Interviewer: The binder covers a largely hydrophobic surface of a hemoglobin from Bacteroidota, formed by several helices and their connecting loops and bordered by charged residues.

The target sequence is: MTIQEINIVKRTWKLLRDVDPQLLGDVFYRRLFLTYPSVRPMFREPMTTQYHKFVDMLSLIVSRIDRPEEVMSEIAQLAQRHERYGVKPEHYPVVGETLLWTLEQGLGNQWNNDVKQAWEACYQTLVQAMLEKA

The starting minibinder, 63 residues long, is: EKLTEKEIENLTKFFRSLAENRDKMSKEEQLFAMFVANVYLMVLLAQGIKNKEALEAIVDVIN

Structure prediction before any mutation:
């Protein structure tokens, strides 16, 4: 990721957190349940706990994306505890679609192609660590 | 290409192990596990995989 991409991700994340820190979690899981209603019963109520964890997860990623080798190392260590089945290069666009859509809804007029590209680069960096063999 | 039955079985065992051992993980490890779980959840759902056992194991890590 470039320095400009990192700065865009950190700036836009702060905008979302300063307005409504749990809004992204709410929007993300509502879209998931609308698209895949059969998965909703598997989620524990109340969903506010999952919204909080979702925000904490993204906050951690954003706080460390300026040192991407550390984030990639932590994800790779977790992924290497299992045999890395199932996530392949062709899955990246599909996996990121719900997250990117969620960010677009939350950012509104602040969403543009530069913001989209920065978050795509962030997301691809993290998923790439899940795919690395060595 | 779609996940095989063997791959789904292995993912199920992995996510069950993560959920069962949640209390032994640091907060940061739990959050990274949640990221990995969300990735695989989206892959399975996008491929139309309806294996409840696998989906429940993944969602248990998120919960």

How do they fit together?

Designer: The binder's helix 2 supplies most of the interface, lying against target residues such as Met57, Leu60, Val95 and Met130. Helix 1 covers the target's Tyr85, and helix 3 rests on its Met42 and Phe43. All the structures and effects discussed here are predictions from a model, with no experiment behind them.

Interviewer: What happens with A33R and L45E, both in helix 2?

Designer: The pair is predicted to destabilize the complex. The binder's Ala33 only grazes target Leu78, while an arginine there brings positive charge close to target Arg81. Glu45 keeps the leucine's contact with target Tyr36 and adds a hydrogen bond to Thr35 beside it. Charge repulsion is a plausible cause, but either swap could be responsible.

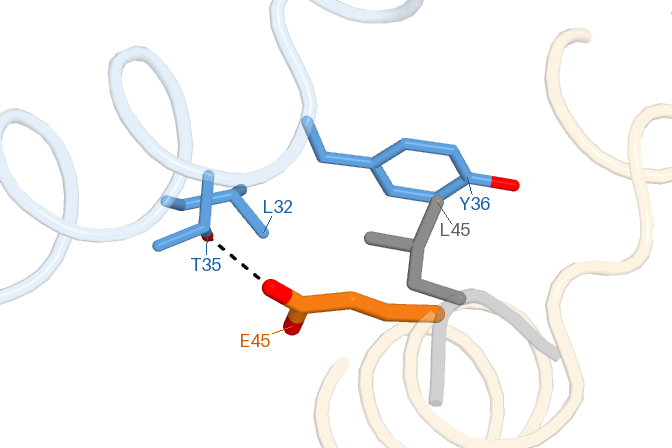
L45E beside target Leu32, Thr35 and Tyr36, with the old side chain in gray, the new one in orange and target residues in blue. These views use one predicted model apiece and draw its polar contacts as dashes; only those that persist from model to model count as bonds in the text.

Interviewer: And F14E with E28G, again on the starting design?

Designer: Predicted stability is about the same. In helix 1, the binder's Phe14 lies against target Arg81 and His82, and glutamate lies against His82 and Tyr85. In helix 2, Gly28 gives up a salt bridge to target Arg64 and most of the contact with its Leu60. That bridge may be dispensable, unless the swaps offset each other.

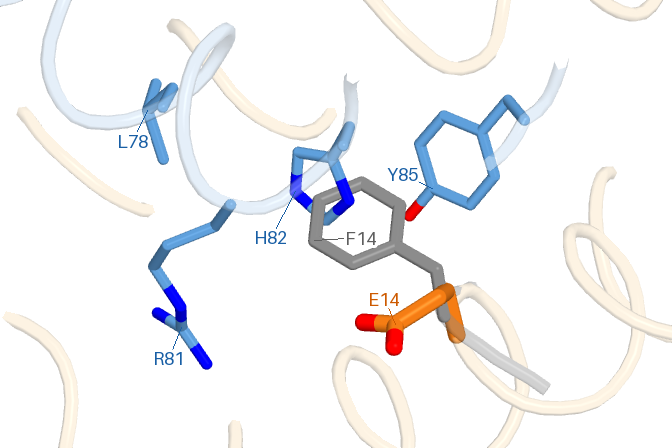
F14E with target Arg81, His82 and Tyr85.

Interviewer: How about E28K together with L45M?

Designer: That is a predicted loss, so the start remains the best design so far. The binder's Lys28 still touches target Leu60, but faces Arg64 with a like charge where there was a salt bridge. Met45 extends the contact with target Tyr36 to Leu32 and Thr35. Repulsion may cost more than a missing bridge, though the methionine could contribute too.

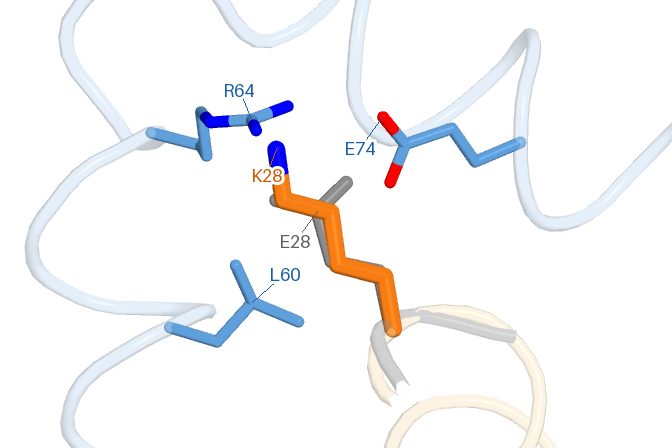
E28K with target Leu60, Arg64 and Glu74.

Interviewer: What does M34R do alone?

Designer: It is predicted to destabilize the complex greatly. Met34, in the binder's helix 2, nestles against target Lys53, Phe54 and Met57. Arginine loses Phe54 and puts its charge next to Lys53, which probably accounts for much of the damage. The binder's Tyr40 also lets go of target Tyr85.

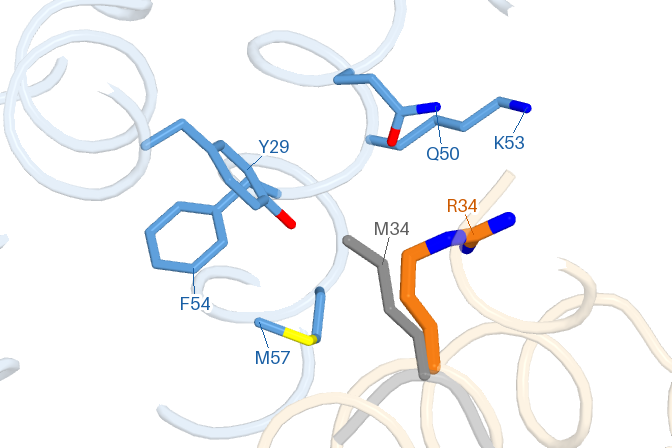
M34R with target Lys53, Phe54 and Met57.

Interviewer: What about V43I with E56Q?

Designer: This is a predicted gain, and it becomes the best design so far. In helix 2, Ile43 keeps valine's contacts with target Val87 and His91, and with its extra carbon also reaches Val95. In helix 3, Gln56 stays against the target's Met42 and adds a hydrogen bond to its backbone. Fuller packing and the new bond could both help.

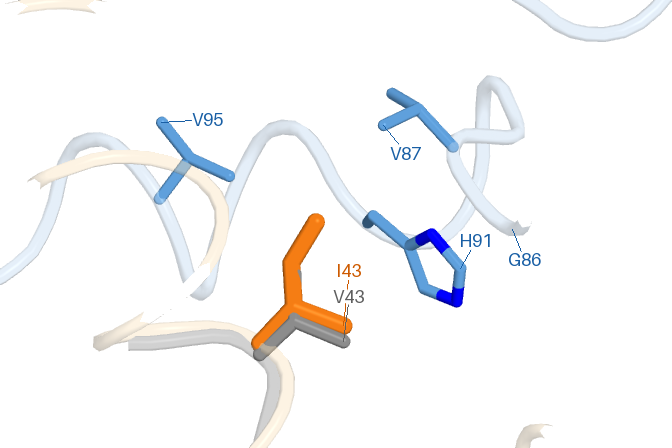
V43I with target Val87, His91 and Val95.

Interviewer: On that background, what comes of L55W and Q56V?

Designer: A large predicted loss. The binder's Leu55 touches target Met42, and tryptophan spreads onto the target's Tyr36 and Val39 as well. Val56 cannot make glutamine's side-chain hydrogen bond, and some packing by helices 1 and 2 disappears. The bulky ring may shift the binder, but its effect cannot be separated from the lost bond.

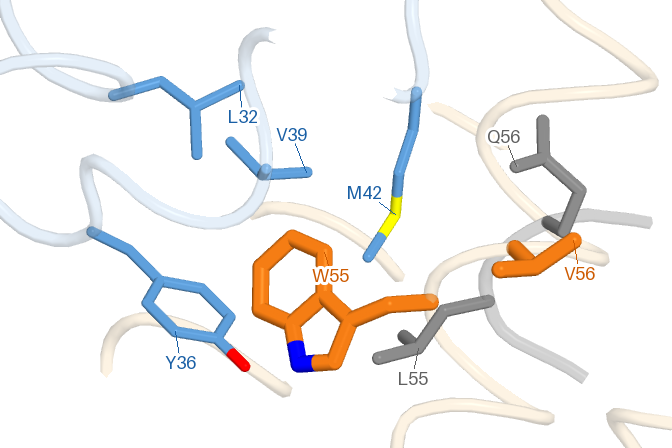
L55W and Q56V with target Tyr36, Val39 and Met42.

Interviewer: How do V36W and V39L fare in helix 2?

Designer: They leave predicted stability essentially unchanged. Both binder valines touch target Met130, and neither replacement does. Trp36 instead meets target Ile75 and Ala79, hydrogen bonding to the Ile75 backbone, while Leu39 keeps target Val95 and adds Tyr92. It looks like an even trade, and neither swap is kept.

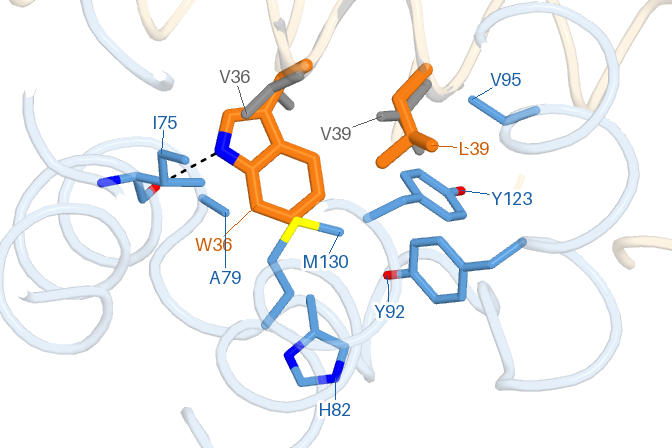
V36W and V39L with target Ile75, Ala79, Tyr92, Val95 and Met130.

Interviewer: What about M34Q?

Designer: Neither gain nor loss is predicted, and methionine stays. The binder's Gln34 retains target Lys53 but loses Phe54 and Met57. Since a neutral side chain can shed those contacts at little cost, arginine's trouble at this position more likely comes from its charge or length.

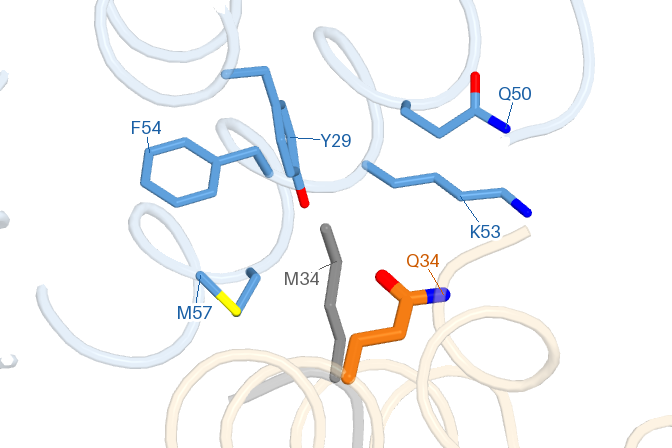
M34Q with target Lys53, Phe54 and Met57.

Interviewer: And L45V by itself?

Designer: It is predicted to destabilize the complex. The binder's Val45 keeps leucine's contact with target Tyr36 and adds Leu32, so the contacts don't explain the result. One possibility is that valine, which branches close to the backbone, suits the helix less well.

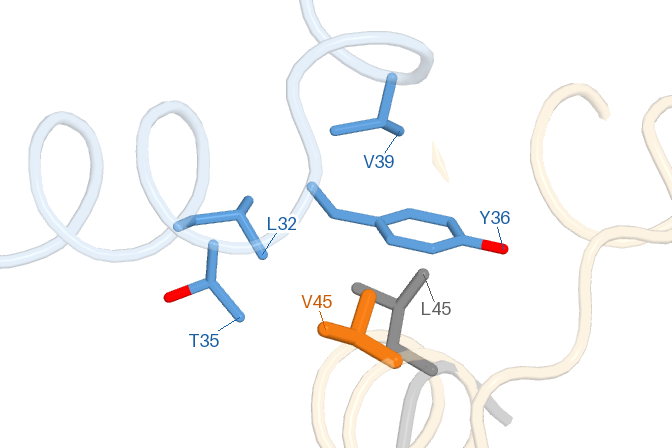
L45V with target Leu32 and Tyr36.

Interviewer: What does the design with F14H and V39I show?

Designer: No real predicted change, so it is set aside. The binder's Phe14 rests on target Leu78 and His82, whereas histidine moves to Tyr85 and hydrogen bonds to it. Ile39 adds target Tyr92 to the existing Val95 and Met130 contacts. Losses elsewhere, including binder Tyr40's hydrogen bond to the Tyr85 backbone, may cancel these additions.

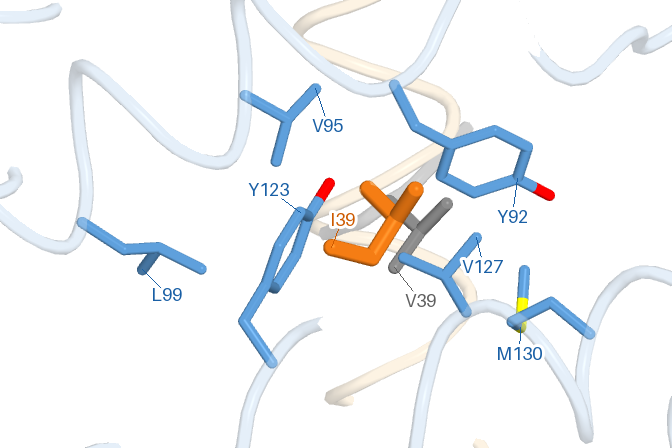
V39I with target Tyr92, Val95 and Met130.

Interviewer: What about E1S, at the binder's amino terminus?

Designer: That swap is predicted to stabilize the complex, and it joins V43I and E56Q in the best design so far. Glu1 forms a salt bridge with target Lys88 but sits near the target's negatively charged Glu90. Serine gives up the bridge, hydrogen bonds to Glu90, and bonds through its backbone to target His91. Replacing a repulsion with a hydrogen bond apparently outweighs the bridge.

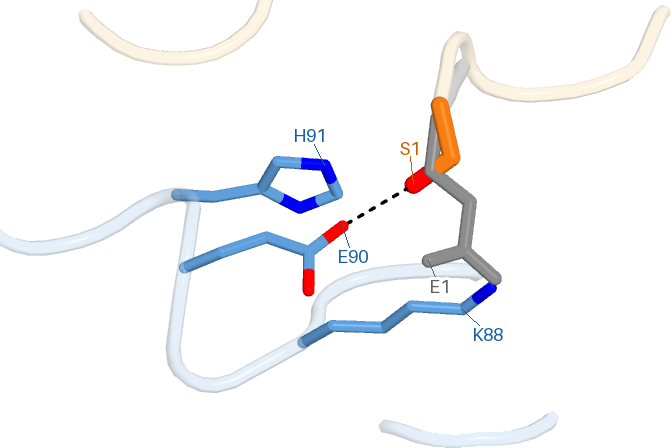
E1S with target Lys88, Glu90 and His91.

Interviewer: How do E28D and F32M compare with that?

Designer: They come out about level in the predictions and are not carried forward. The binder's Asp28 preserves the salt bridge to target Arg64, though it lies near the target's Glu74. Met32 keeps phenylalanine's contacts with target Leu60, Glu74 and Ile75, exchanging Val71 for Ile61. Both swaps conserve the local chemistry, which may be why little changes.

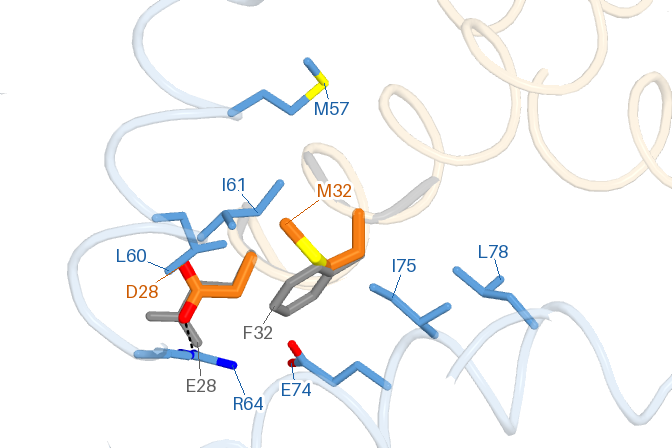
F32M and E28D with target Leu60, Ile61, Arg64, Glu74 and Ile75.

Interviewer: And F32W with M42L, both in the binder's helix 2?

Designer: Together they give a predicted gain and become the best design so far. Trp32 holds target Leu60, Val71, Glu74 and Ile75, as phenylalanine does, and also reaches Ile61. Leu42 touches target Phe28, Val95 and Thr98, just like the methionine it replaces. The larger ring may fill its hydrophobic patch better, but leucine could help too, being less flexible than methionine.

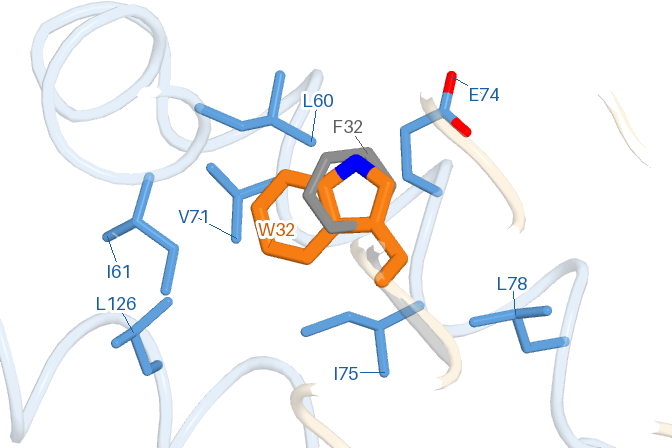
F32W with target Leu60, Ile61, Val71, Glu74 and Ile75.

Interviewer: What does K52Y do in helix 3?

Designer: It makes no appreciable predicted difference, and lysine stays. Either side chain leans on the target's Met42, so the ring seems to offer nothing beyond what lysine's hydrocarbon stem already provides.

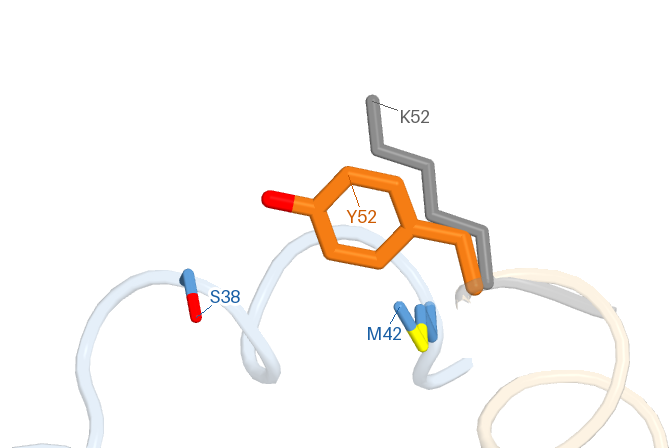
K52Y with target Ser38 and Met42.

Interviewer: And K52R combined with L55Y?

Designer: Those are predicted to destabilize the complex. The binder's Arg52 hardly reaches target Met42, while Tyr55 stays against it as leucine does. Binder Gln56 loses its hydrogen bond to that methionine's backbone, and Ile62 loses target Gln50. Both designs with an aromatic residue at position 55 fare worse, suggesting limited room, although each includes another swap.

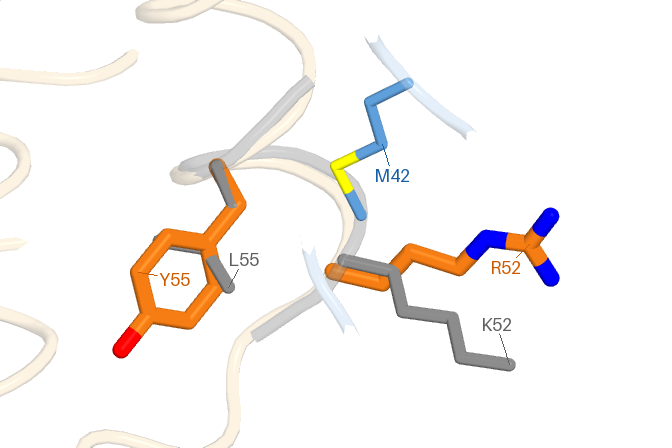
L55Y and K52R with target Met42.

Interviewer: What happens with K27H and I62Q?

Designer: The result is a predicted loss. The binder's Lys27 has no lasting target contact, and histidine only brushes target Asp56. In helix 3, Ile62 sits against target Phe43 and Gln50. Glutamine loses Gln50 and hydrogen bonds to target Tyr29, while binder Asn38 loses its own bond to that tyrosine. Position 62 seems the likelier cause, given its greater involvement.

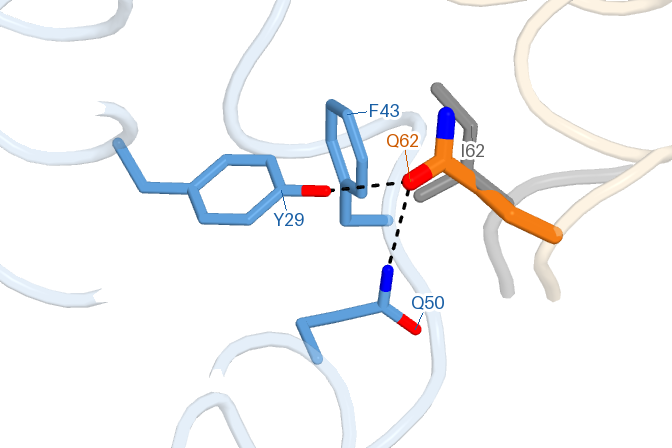
I62Q with target Tyr29, Phe43 and Gln50.

Interviewer: What about K27D alone?

Designer: Predicted stability holds steady, and the swap is not kept. Neither side chain at this helix 2 position makes a persistent contact with the target. Its tolerance of a charge reversal supports the suspicion that I62Q causes the previous loss.

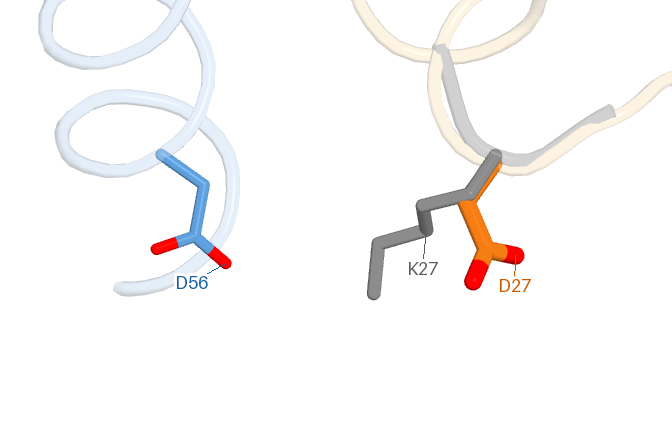
K27D with target Asp56.

Interviewer: How does I62Y turn out?

Designer: It is predicted to destabilize the complex severely. The binder's Tyr62 keeps target Phe43, presses on Tyr29, and exchanges packing against Gln50 for a backbone hydrogen bond. As in the glutamine design, binder Asn38 loses target Tyr29 and binder Leu41 loses target Phe43. Both replacements reach farther than isoleucine and may disturb these neighboring contacts.

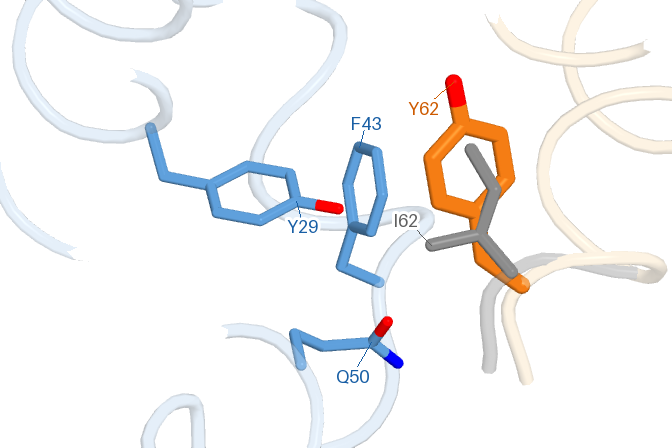
I62Y with target Tyr29, Phe43 and Gln50.

Interviewer: And F35L, in helix 2?

Designer: The prediction is roughly unchanged, so phenylalanine stays. The binder's Phe35 lies among target Met57, Ile61, Ile75, Leu126 and Met130. Leucine loses Ile75 and Met130 but keeps the rest, which appears to be enough.

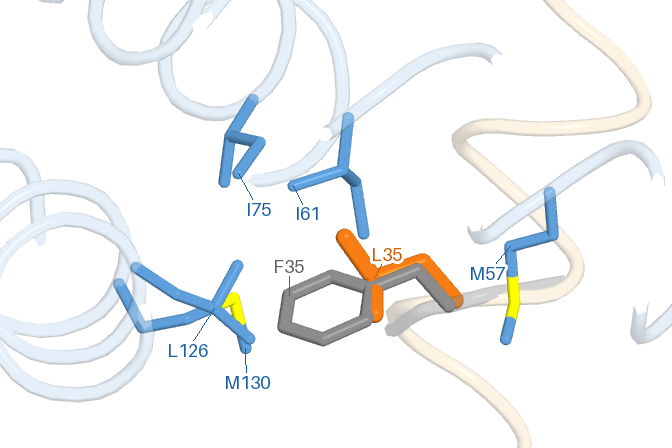
F35L with target Met57, Ile61, Ile75, Leu126 and Met130.

Interviewer: Which design is best overall?

Designer: The one carrying E1S, F32W, M42L, V43I and E56Q. It is a large predicted gain over the start, and its interface is modelled with confidence.

Its sequence is: SKLTEKEIENLTKFFRSLAENRDKMSKEEQLWAMFVANVYLLILLAQGIKNKEALQAIVDVIN

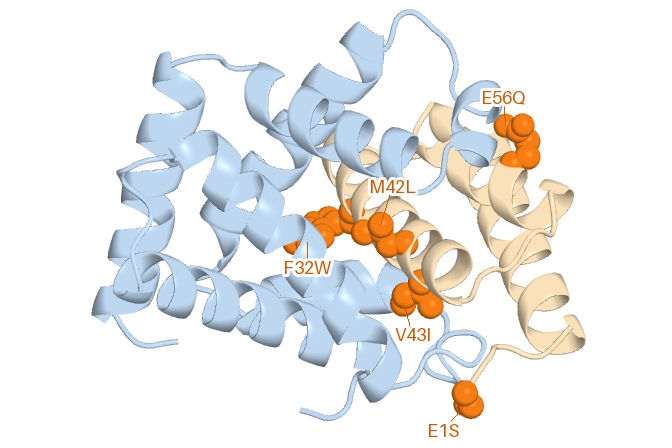
The whole final complex, with the target in pale blue, the binder in pale orange and side chains that differ from the start as orange spheres.

Interviewer: So what does this target want from a binder?

Designer: The predictions favor a hydrophobic face on helix 2, with Leu31, Trp32, Met34 and Phe35 covering the region around target Met57, Leu60 and Ile61, and Val39, Leu42 and Ile43 surrounding target Val95. On helix 3, they favor medium-sized aliphatic side chains, Leu55 and Ile62, against the target's Met42 and Phe43. At the edges, neutral hydrogen bonders do well: Ser1 by target Glu90 and Gln56 by the target's Met42 backbone. Of the swaps kept, only E1S is isolated, and the others earn their support as pairs.

Binder positions 27 and 52 tolerate some change, as does 35 with a smaller hydrophobic residue, while 45 prefers leucine to valine. The predictions disfavor arginine at 34, beside target Lys53, and tyrosine at 62. Less certainly, they also argue against positive charge near target Arg64 or Arg81, aromatic rings at binder position 55, and glutamine at 62. Added contacts alone are a poor guide, and the favored side chains are those that suit nearby charges and leave room for their neighbors.